The target was an ABM domain-containing protein.

Target sequence: MTKPLQIFMEYKVNKEYINEYEQAMKEIIEVLPDYEATNISWYVADDQPHLYVEMFEVPTTSHYQALKKLRRSNEHAIFSKMVPLIEGGAEKIHCWAFVRKES

Starting minibinder sequence: MYEVEFFLFKVNGGRPLIQDKVEYEDEEDLIKKIIEIAKERLGVELDEESIKKSFEEEEEPDDPAYIISDKKGNKWLVVNEYLGELN

In silico complex, binder last:
């Protein structure tokens, strides 16, 4: 049984590359729906310079694992554009997947 | 006997092109079966050595996702979601 997942991807962007990152991220946003991501938003932290978080939903754990692998790789024409811009590199792209609880 | 749900994505393509349950006895059997499925369904010849290399380079146990090559040099993403042991 597959359950929809709420995804968070969090990372710090090197301050010299903020403009480049935001251009790359606009392209990434356009591609994420191809992987069945929905409800896509992104944010910069109010109190931590250059800390970004992306939030979106995917339909299955395998979609999450696919995106996690691709976003940290140098193999995707669009997703990989941001990797060299991340403070600490691909290993500092932190990913979490959560199942929504009922209240 | 074990079972995975085998997903095959074109690295730049988005949606999975294959999503099948695969029963297998061991890692070698799984590799042979996913190669056969990709060839039969898509005409894609996944490179066995690329698959084996990806398994050897896995930094985390149970990482279900890996990027491999076909024999033409194109890149593919495999996700094998483990479903459990069959009796």
């Amino acid at each position: 049984m597959t359950k929809p997942l709420q995804i968070f991807m969090e990372y710090k962007v090197n301050k010299e590359y903020i403009n480049e990152y935001e251009q790359a991220m606009k392209e990434i946003i356009e591609v994420l729906p191809d992987y069945e991501a929905t409800n896509i938003s992104w944010y910069v932290a109010d109190d931590q310079p250059h800390l970004y978080v992306e939030m979106f939903e995917v339909p299955t754990t395998s979609h999450y694992q696919a995106l996690k692998k691709l976003r940290r790789s140098n193999e995707h024409a669009i997703f990989s554009k941001m990797v060299p811009l991340i403070e600490g590199g691909a290993e500092k792209i932190h990913c979490w997947a959560f199942v929504r609880k009922e209240s | 006997m074990y079972e995975v749900e085998f997903f095959l994505f074109k690295v730049n393509g988005g949606r999975p092109l294959i999503q099948d349950k695969v029963e297998y006895e061991d890692e070698e059997d799984l590799i042979k079966k996913i190669i056969e499925i990709a060839k039969e369904r898509l005409g894609v010849e996944l490179d066995e050595e690329s698959i084996k290399k990806s398994f050897e380079e896995e930094e985390e146990p149970d990482d279900p996702a890996y990027i491999i090559s076909d024999k033409k040099g194109n890149k593919w993403l495999v996700v094998n979601e483990y479903l459990g042991e069959l009796n």

All structures and outcomes described here were predicted by computation, and none was measured in an experiment.

## Mutant V11Q+V79Q

In the starting design, the first reference, binder loop residue V11 lay against target L70 and E75 and hydrogen-bonded through its backbone to Y35. Binder V79, on strand 4, touched target S62 and A66. Replacing both valines with glutamine was expected to reduce affinity. Q11 gained hydrogen bonds to target E75 and H76 but left L70, while Q79 exchanged target A66 for Q65. The polar contacts probably did not repay the lost hydrophobic packing, although neither substitution was tested alone.

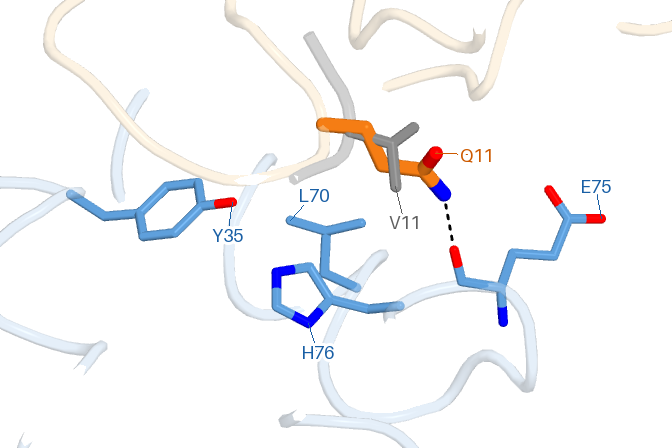
V11Q, with the old side chain in gray, the new one in orange, and target Y35, L70, E75 and H76 in blue. The close-ups each come from a single predicted structure, whose polar contacts are dashed; the text counts only contacts that most of the models share.

## Mutant G13W+A65D

Binder G13, in a loop, only grazed target Y35, whereas A65, on strand 3, rested against target Q65 and K69 and made a backbone hydrogen bond to the latter. The mutant was predicted to bind far more weakly, and no reliable complex was obtained. Either a bulkier loop or a charge at a close contact could have been responsible.

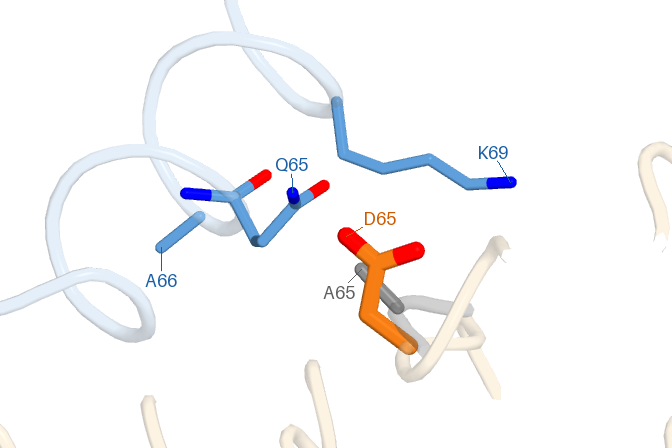
A65D beside target Q65, A66 and K69.

## Mutant F7Y

On binder strand 1, F7 contacted target S62. Adding a hydroxyl left the predicted affinity essentially unchanged. Tyrosine met the same residue, suggesting that the shared aromatic ring supplied the contact, and the reference kept phenylalanine.

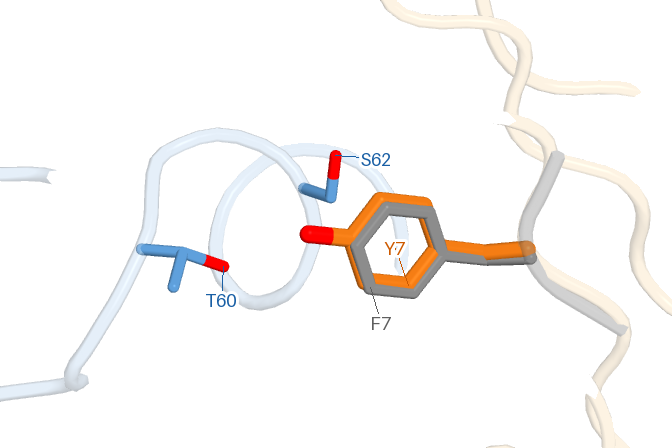
F7Y near target T60 and S62.

## Mutant F9Y

Further along that strand, F9 lay against target A66. Tyrosine here was expected to enhance affinity, and the mutant became the reference. Y9 kept the contact, while elsewhere binder E59 gained a salt bridge to target R72 and binder E81 lost its hydrogen bond to target S62. The contacts of Y9 itself did not explain the gain.

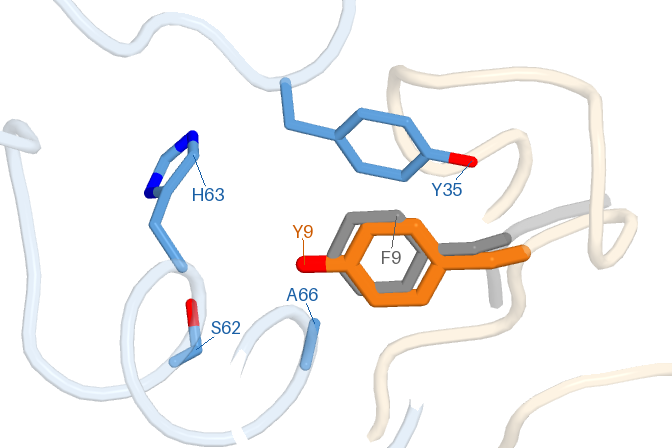
F9Y among target Y35, S62, H63 and A66.

## Mutant N12V

Binder loop residue N12 hydrogen-bonded to the backbone of target A77. With valine in its place, predicted binding was much weaker, and the binder could not be positioned with confidence. A valine side chain cannot form that bond, so the loop may have lost an anchor.

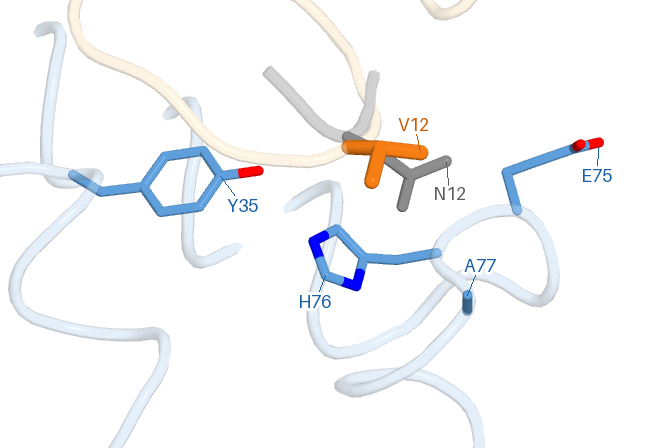
N12V with target Y35, E75, H76 and A77.

## Mutant E60Q+Y66D

Both binder residues were peripheral: E60, in a loop, brushed target K68, and Y66, on strand 3, scarcely reached target K69. Together the substitutions were expected to reduce affinity. Q60 had no stable partner, D66 remained marginal, and binder E81 lost contact with target T61. These small changes offered no clear explanation.

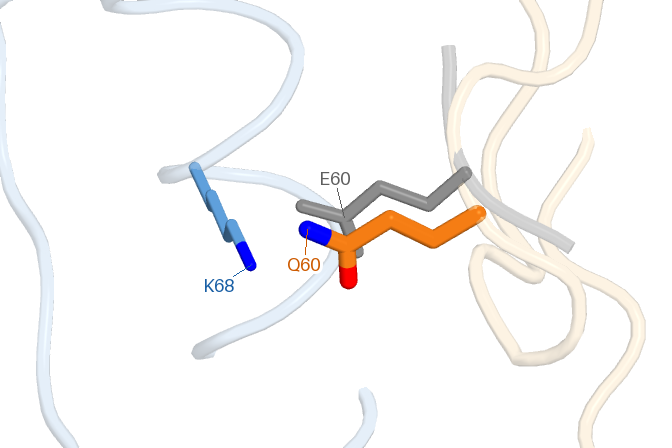
E60Q near target K68.

## Mutant A65L

In the reference, binder A65 sat against target K69 and hydrogen-bonded to it through the backbone. The leucine mutant was predicted to bind much more weakly and yielded no dependable binding mode. With the backbone so close to the target, there was probably no room for a larger side chain, even an uncharged one.

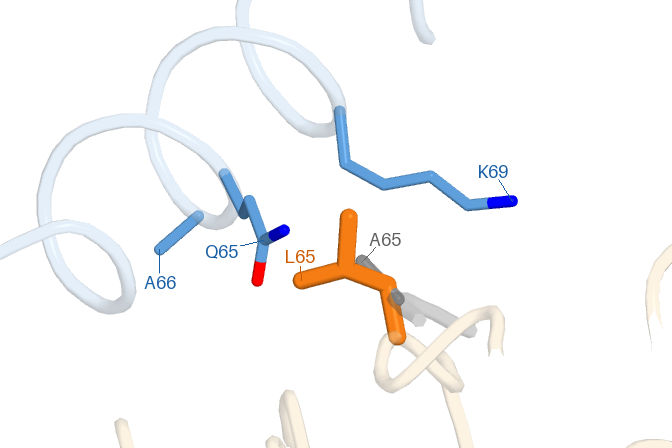
A65L beside target Q65, A66 and K69.

## Mutant V11I+E81A

Binder V11 touched target L70, E75 and H76 and made its backbone bond to Y35, while binder E81, on strand 4, contacted target T61. This mutant was predicted to bind more tightly, and both substitutions joined F9Y in the reference. I11 preserved the valine's contacts, and A81 only skimmed target S62. Binder F7 gained target H63, whereas binder K75 lost its packing against target E75. Isoleucine may have filled its site better, or removing the glutamate may have helped; the two effects could not be separated.

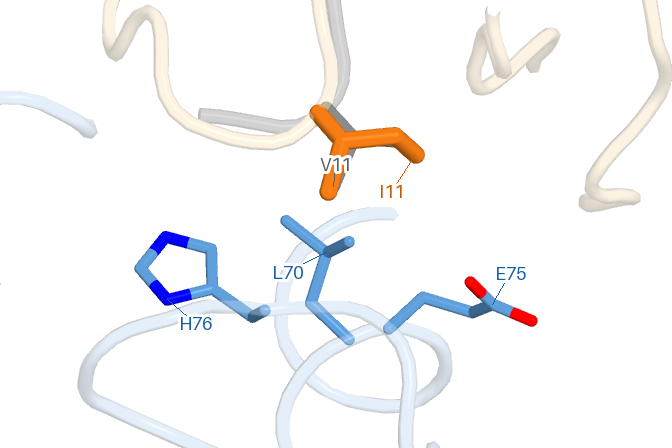
V11I against target L70, E75 and H76.

## Mutant A65E+L77Y

These binder residues faced the same target helix, A65 at Q65 and K69, and L77, from strand 4, at A66, K69 and L70. The double substitution was expected to reduce affinity greatly. No credible complex emerged, plausibly because larger side chains crowded the space between sheet and helix, though the share of each was unresolved.

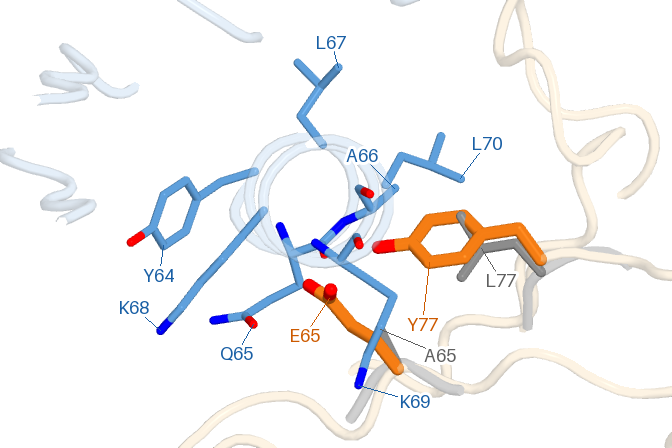
A65E+L77Y superposed on the reference pose, with target residues Y64 through L70.

## Mutant A81L

Binder A81 made only glancing contact with target S62. Leucine weakened the predicted binding, even though it reached target T61 and S62 and binder Y9 gained a hydrogen bond to the latter. Binder F7 and Y9 lost target H63 and Y35, respectively, so the added bulk may have disturbed more useful aromatic packing.

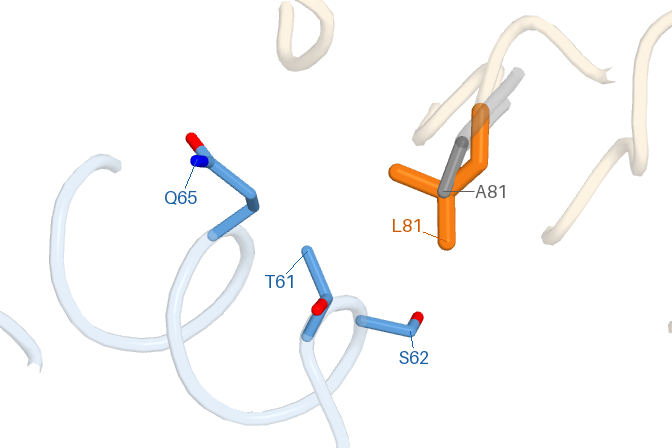
A81L near target T61, S62 and Q65.

## Mutant K75E

Binder K75, on strand 4, formed a salt bridge with target E75. Reversing its charge was expected to reduce affinity sharply. The new glutamate lay close to the target's glutamate, making repulsion the likely cause, and an added contact between binder R15 and target D34 did not compensate.

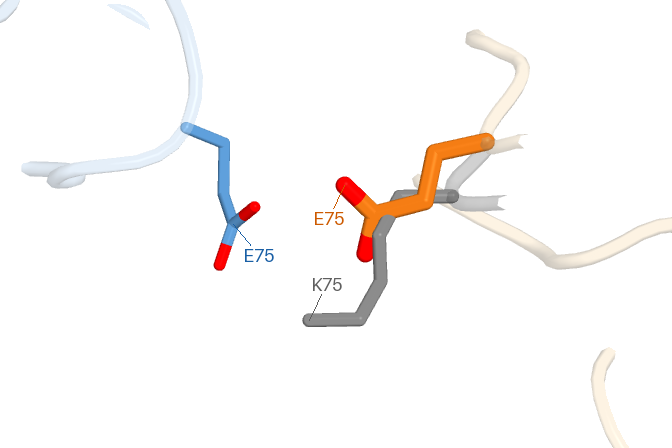
Binder K75E opposite target E75.

## Mutant A65W

Tryptophan replaced binder A65, which nestled against target Q65 and K69 with its backbone bonded to the lysine. Far weaker binding was predicted, again without a trustworthy arrangement of the two chains. Together with A65L and the two double mutants carrying an acid here, this pointed to a strict limit on size.

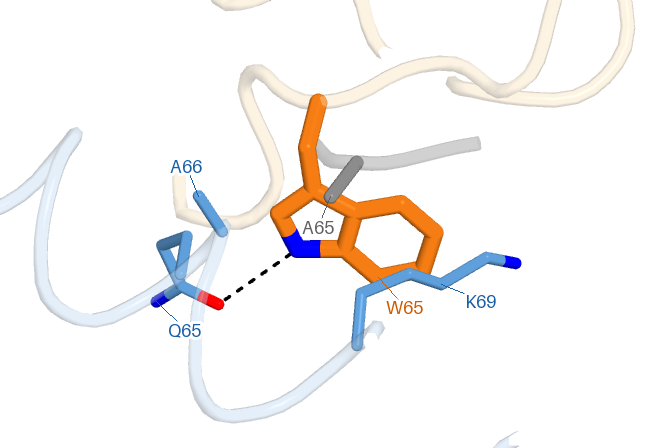
A65W beside target Q65, A66 and K69.

## Mutant K75Y

This substitution exchanged binder K75, the salt-bridge partner of target E75, for a neutral aromatic residue. Predicted affinity was about the same, and lysine was retained. Tyrosine hardly reached the glutamate, which suggested that the salt bridge was dispensable and that K75E had suffered mainly from repulsion.

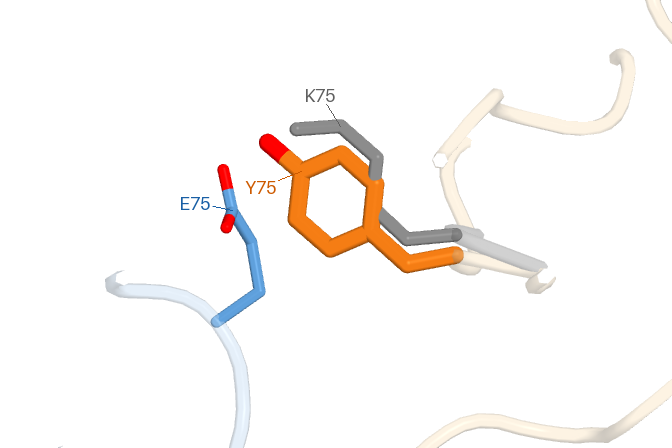
Binder K75Y opposite target E75.

## Mutant G14F

Binder loop residue G14 hydrogen-bonded through its backbone to target Y35. Phenylalanine was expected to reduce affinity substantially. F14 leaned on target D34 instead, and the bond to Y35 passed to binder G13. The loop probably depended on a conformation or a close approach that glycine allowed.

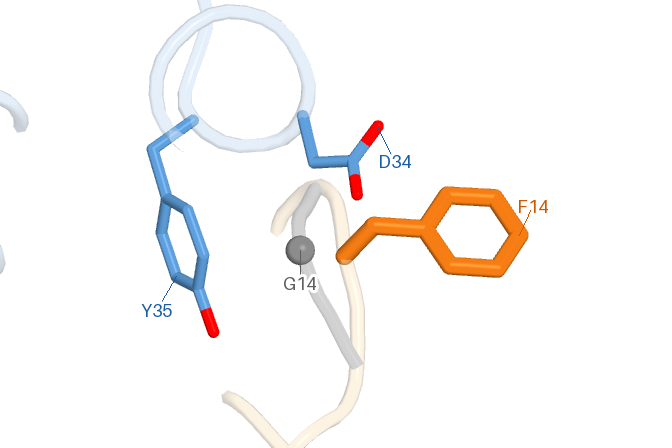
G14F near target D34 and Y35.

## Mutant G14K+V79S

Binder G14 supplied a backbone bond to target Y35, and V79 covered target S62 and A66. The mutant was predicted to bind far more weakly. K14 lay on target D34, with binder G13 again taking over the bond, while S79 hydrogen-bonded to target S62 and Q65 but left A66. Elsewhere, binder E5 gained a backbone bond to target S62, binder E60 paired with target K68, and binder D63 lost its salt bridge to target K69. The resemblance to G14F implicated the loop, although losing the valine may have contributed.

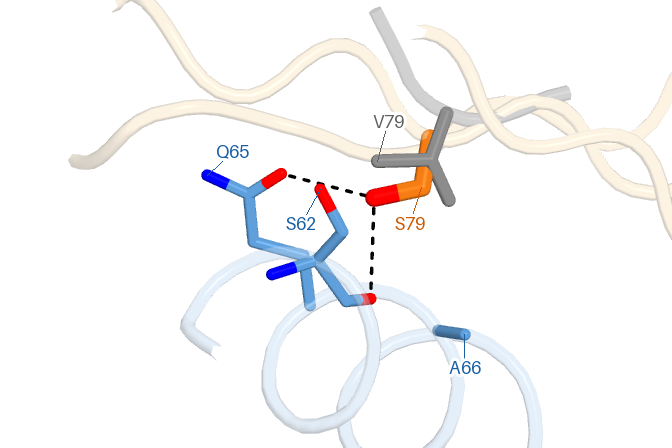
V79S facing target S62, Q65 and A66.

## Mutant F7W

Binder F7 now touched both S62 and H63 of the target. Enlarging it to tryptophan was expected to enhance affinity, and the substitution was carried into the reference. W7 had the same partners. Its broader ring may have covered them more fully, which the hydroxyl of F7Y, tested in an earlier background, would have done little to achieve.

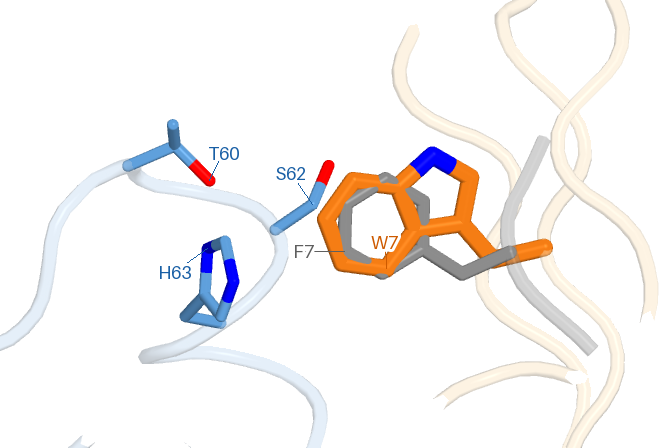
F7W with target T60, S62 and H63.

## Mutant L77I

Binder L77 spanned target A66, K69 and L70. With its isomer isoleucine, the design was predicted to bind more weakly. I77 no longer reached target K69, and other contacts shifted: binder W7 moved from target H63 to T60, Y9 traded target Y35 for hydrogen bonds to S62 and H63, and I11 lost target H76. Branching nearer the backbone may have changed how the sheet sat on the helix.

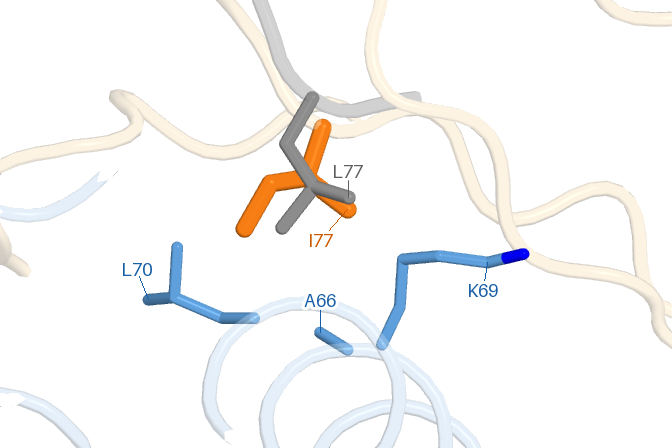
L77I facing target A66, K69 and L70.

## Mutant G14Y

Tyrosine was placed at binder G14, whose backbone bonded to target Y35. A large reduction in affinity was predicted. Y14 rested on target D34 and binder G13 took over the bond, while binder I11 lost both its backbone bond to target Y35 and its contact with H76. The recurrence of this shift with phenylalanine, lysine and tyrosine suggested that the loop could not accommodate a large side chain here.

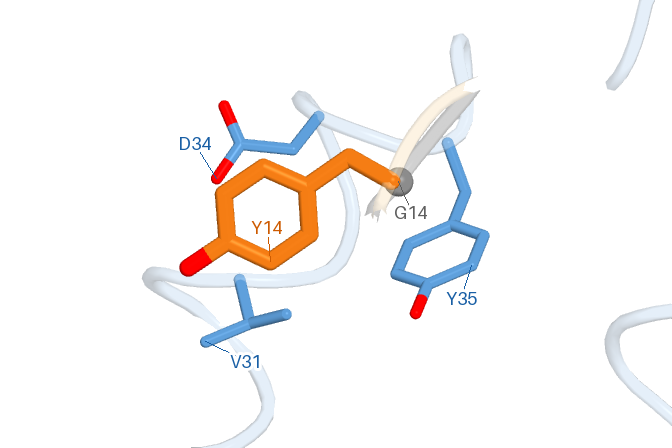
G14Y near target V31, D34 and Y35.

## The final design and the preferences of the target

The best design was F7W+F9Y+V11I+E81A, which had a confidently modelled interface and was predicted to bind far more tightly than the starting minibinder.

Final sequence: MYEVEFWLYKINGGRPLIQDKVEYEDEEDLIKKIIEIAKERLGVELDEESIKKSFEEEEEPDDPAYIISDKKGNKWLVVNAYLGELN

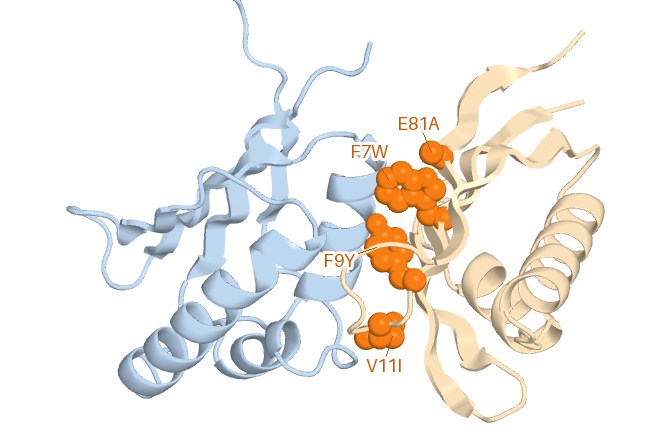
The final complex, with the target in pale blue, the binder in pale orange, and side chains that differ from the start as orange spheres.

The predictions favored a binder sheet fitted closely to the target helix running from S62 to L70. On strand 1, they preferred tryptophan at position 7, against target S62 and H63, and tyrosine at 9, against target Y35 and A66. Binder position 65 favored a small alanine, and 77 favored leucine over isoleucine. Alanine surpassed leucine at 81, and valine appeared to suit 79, although its polar replacements were tested only in double mutants.

The binder loop facing target Y35 and E75 to A77 carried much of the remaining interface. There the predictions favored a branched hydrophobic residue at position 11, a hydrogen-bonding asparagine at 12 and glycine at 14. They disfavored bulk at binder positions 14 and 65, and a negative charge at binder position 75, where lysine and tyrosine served about equally. New hydrogen bonds did not improve predicted affinity in mutants that gave up packing on the target helix.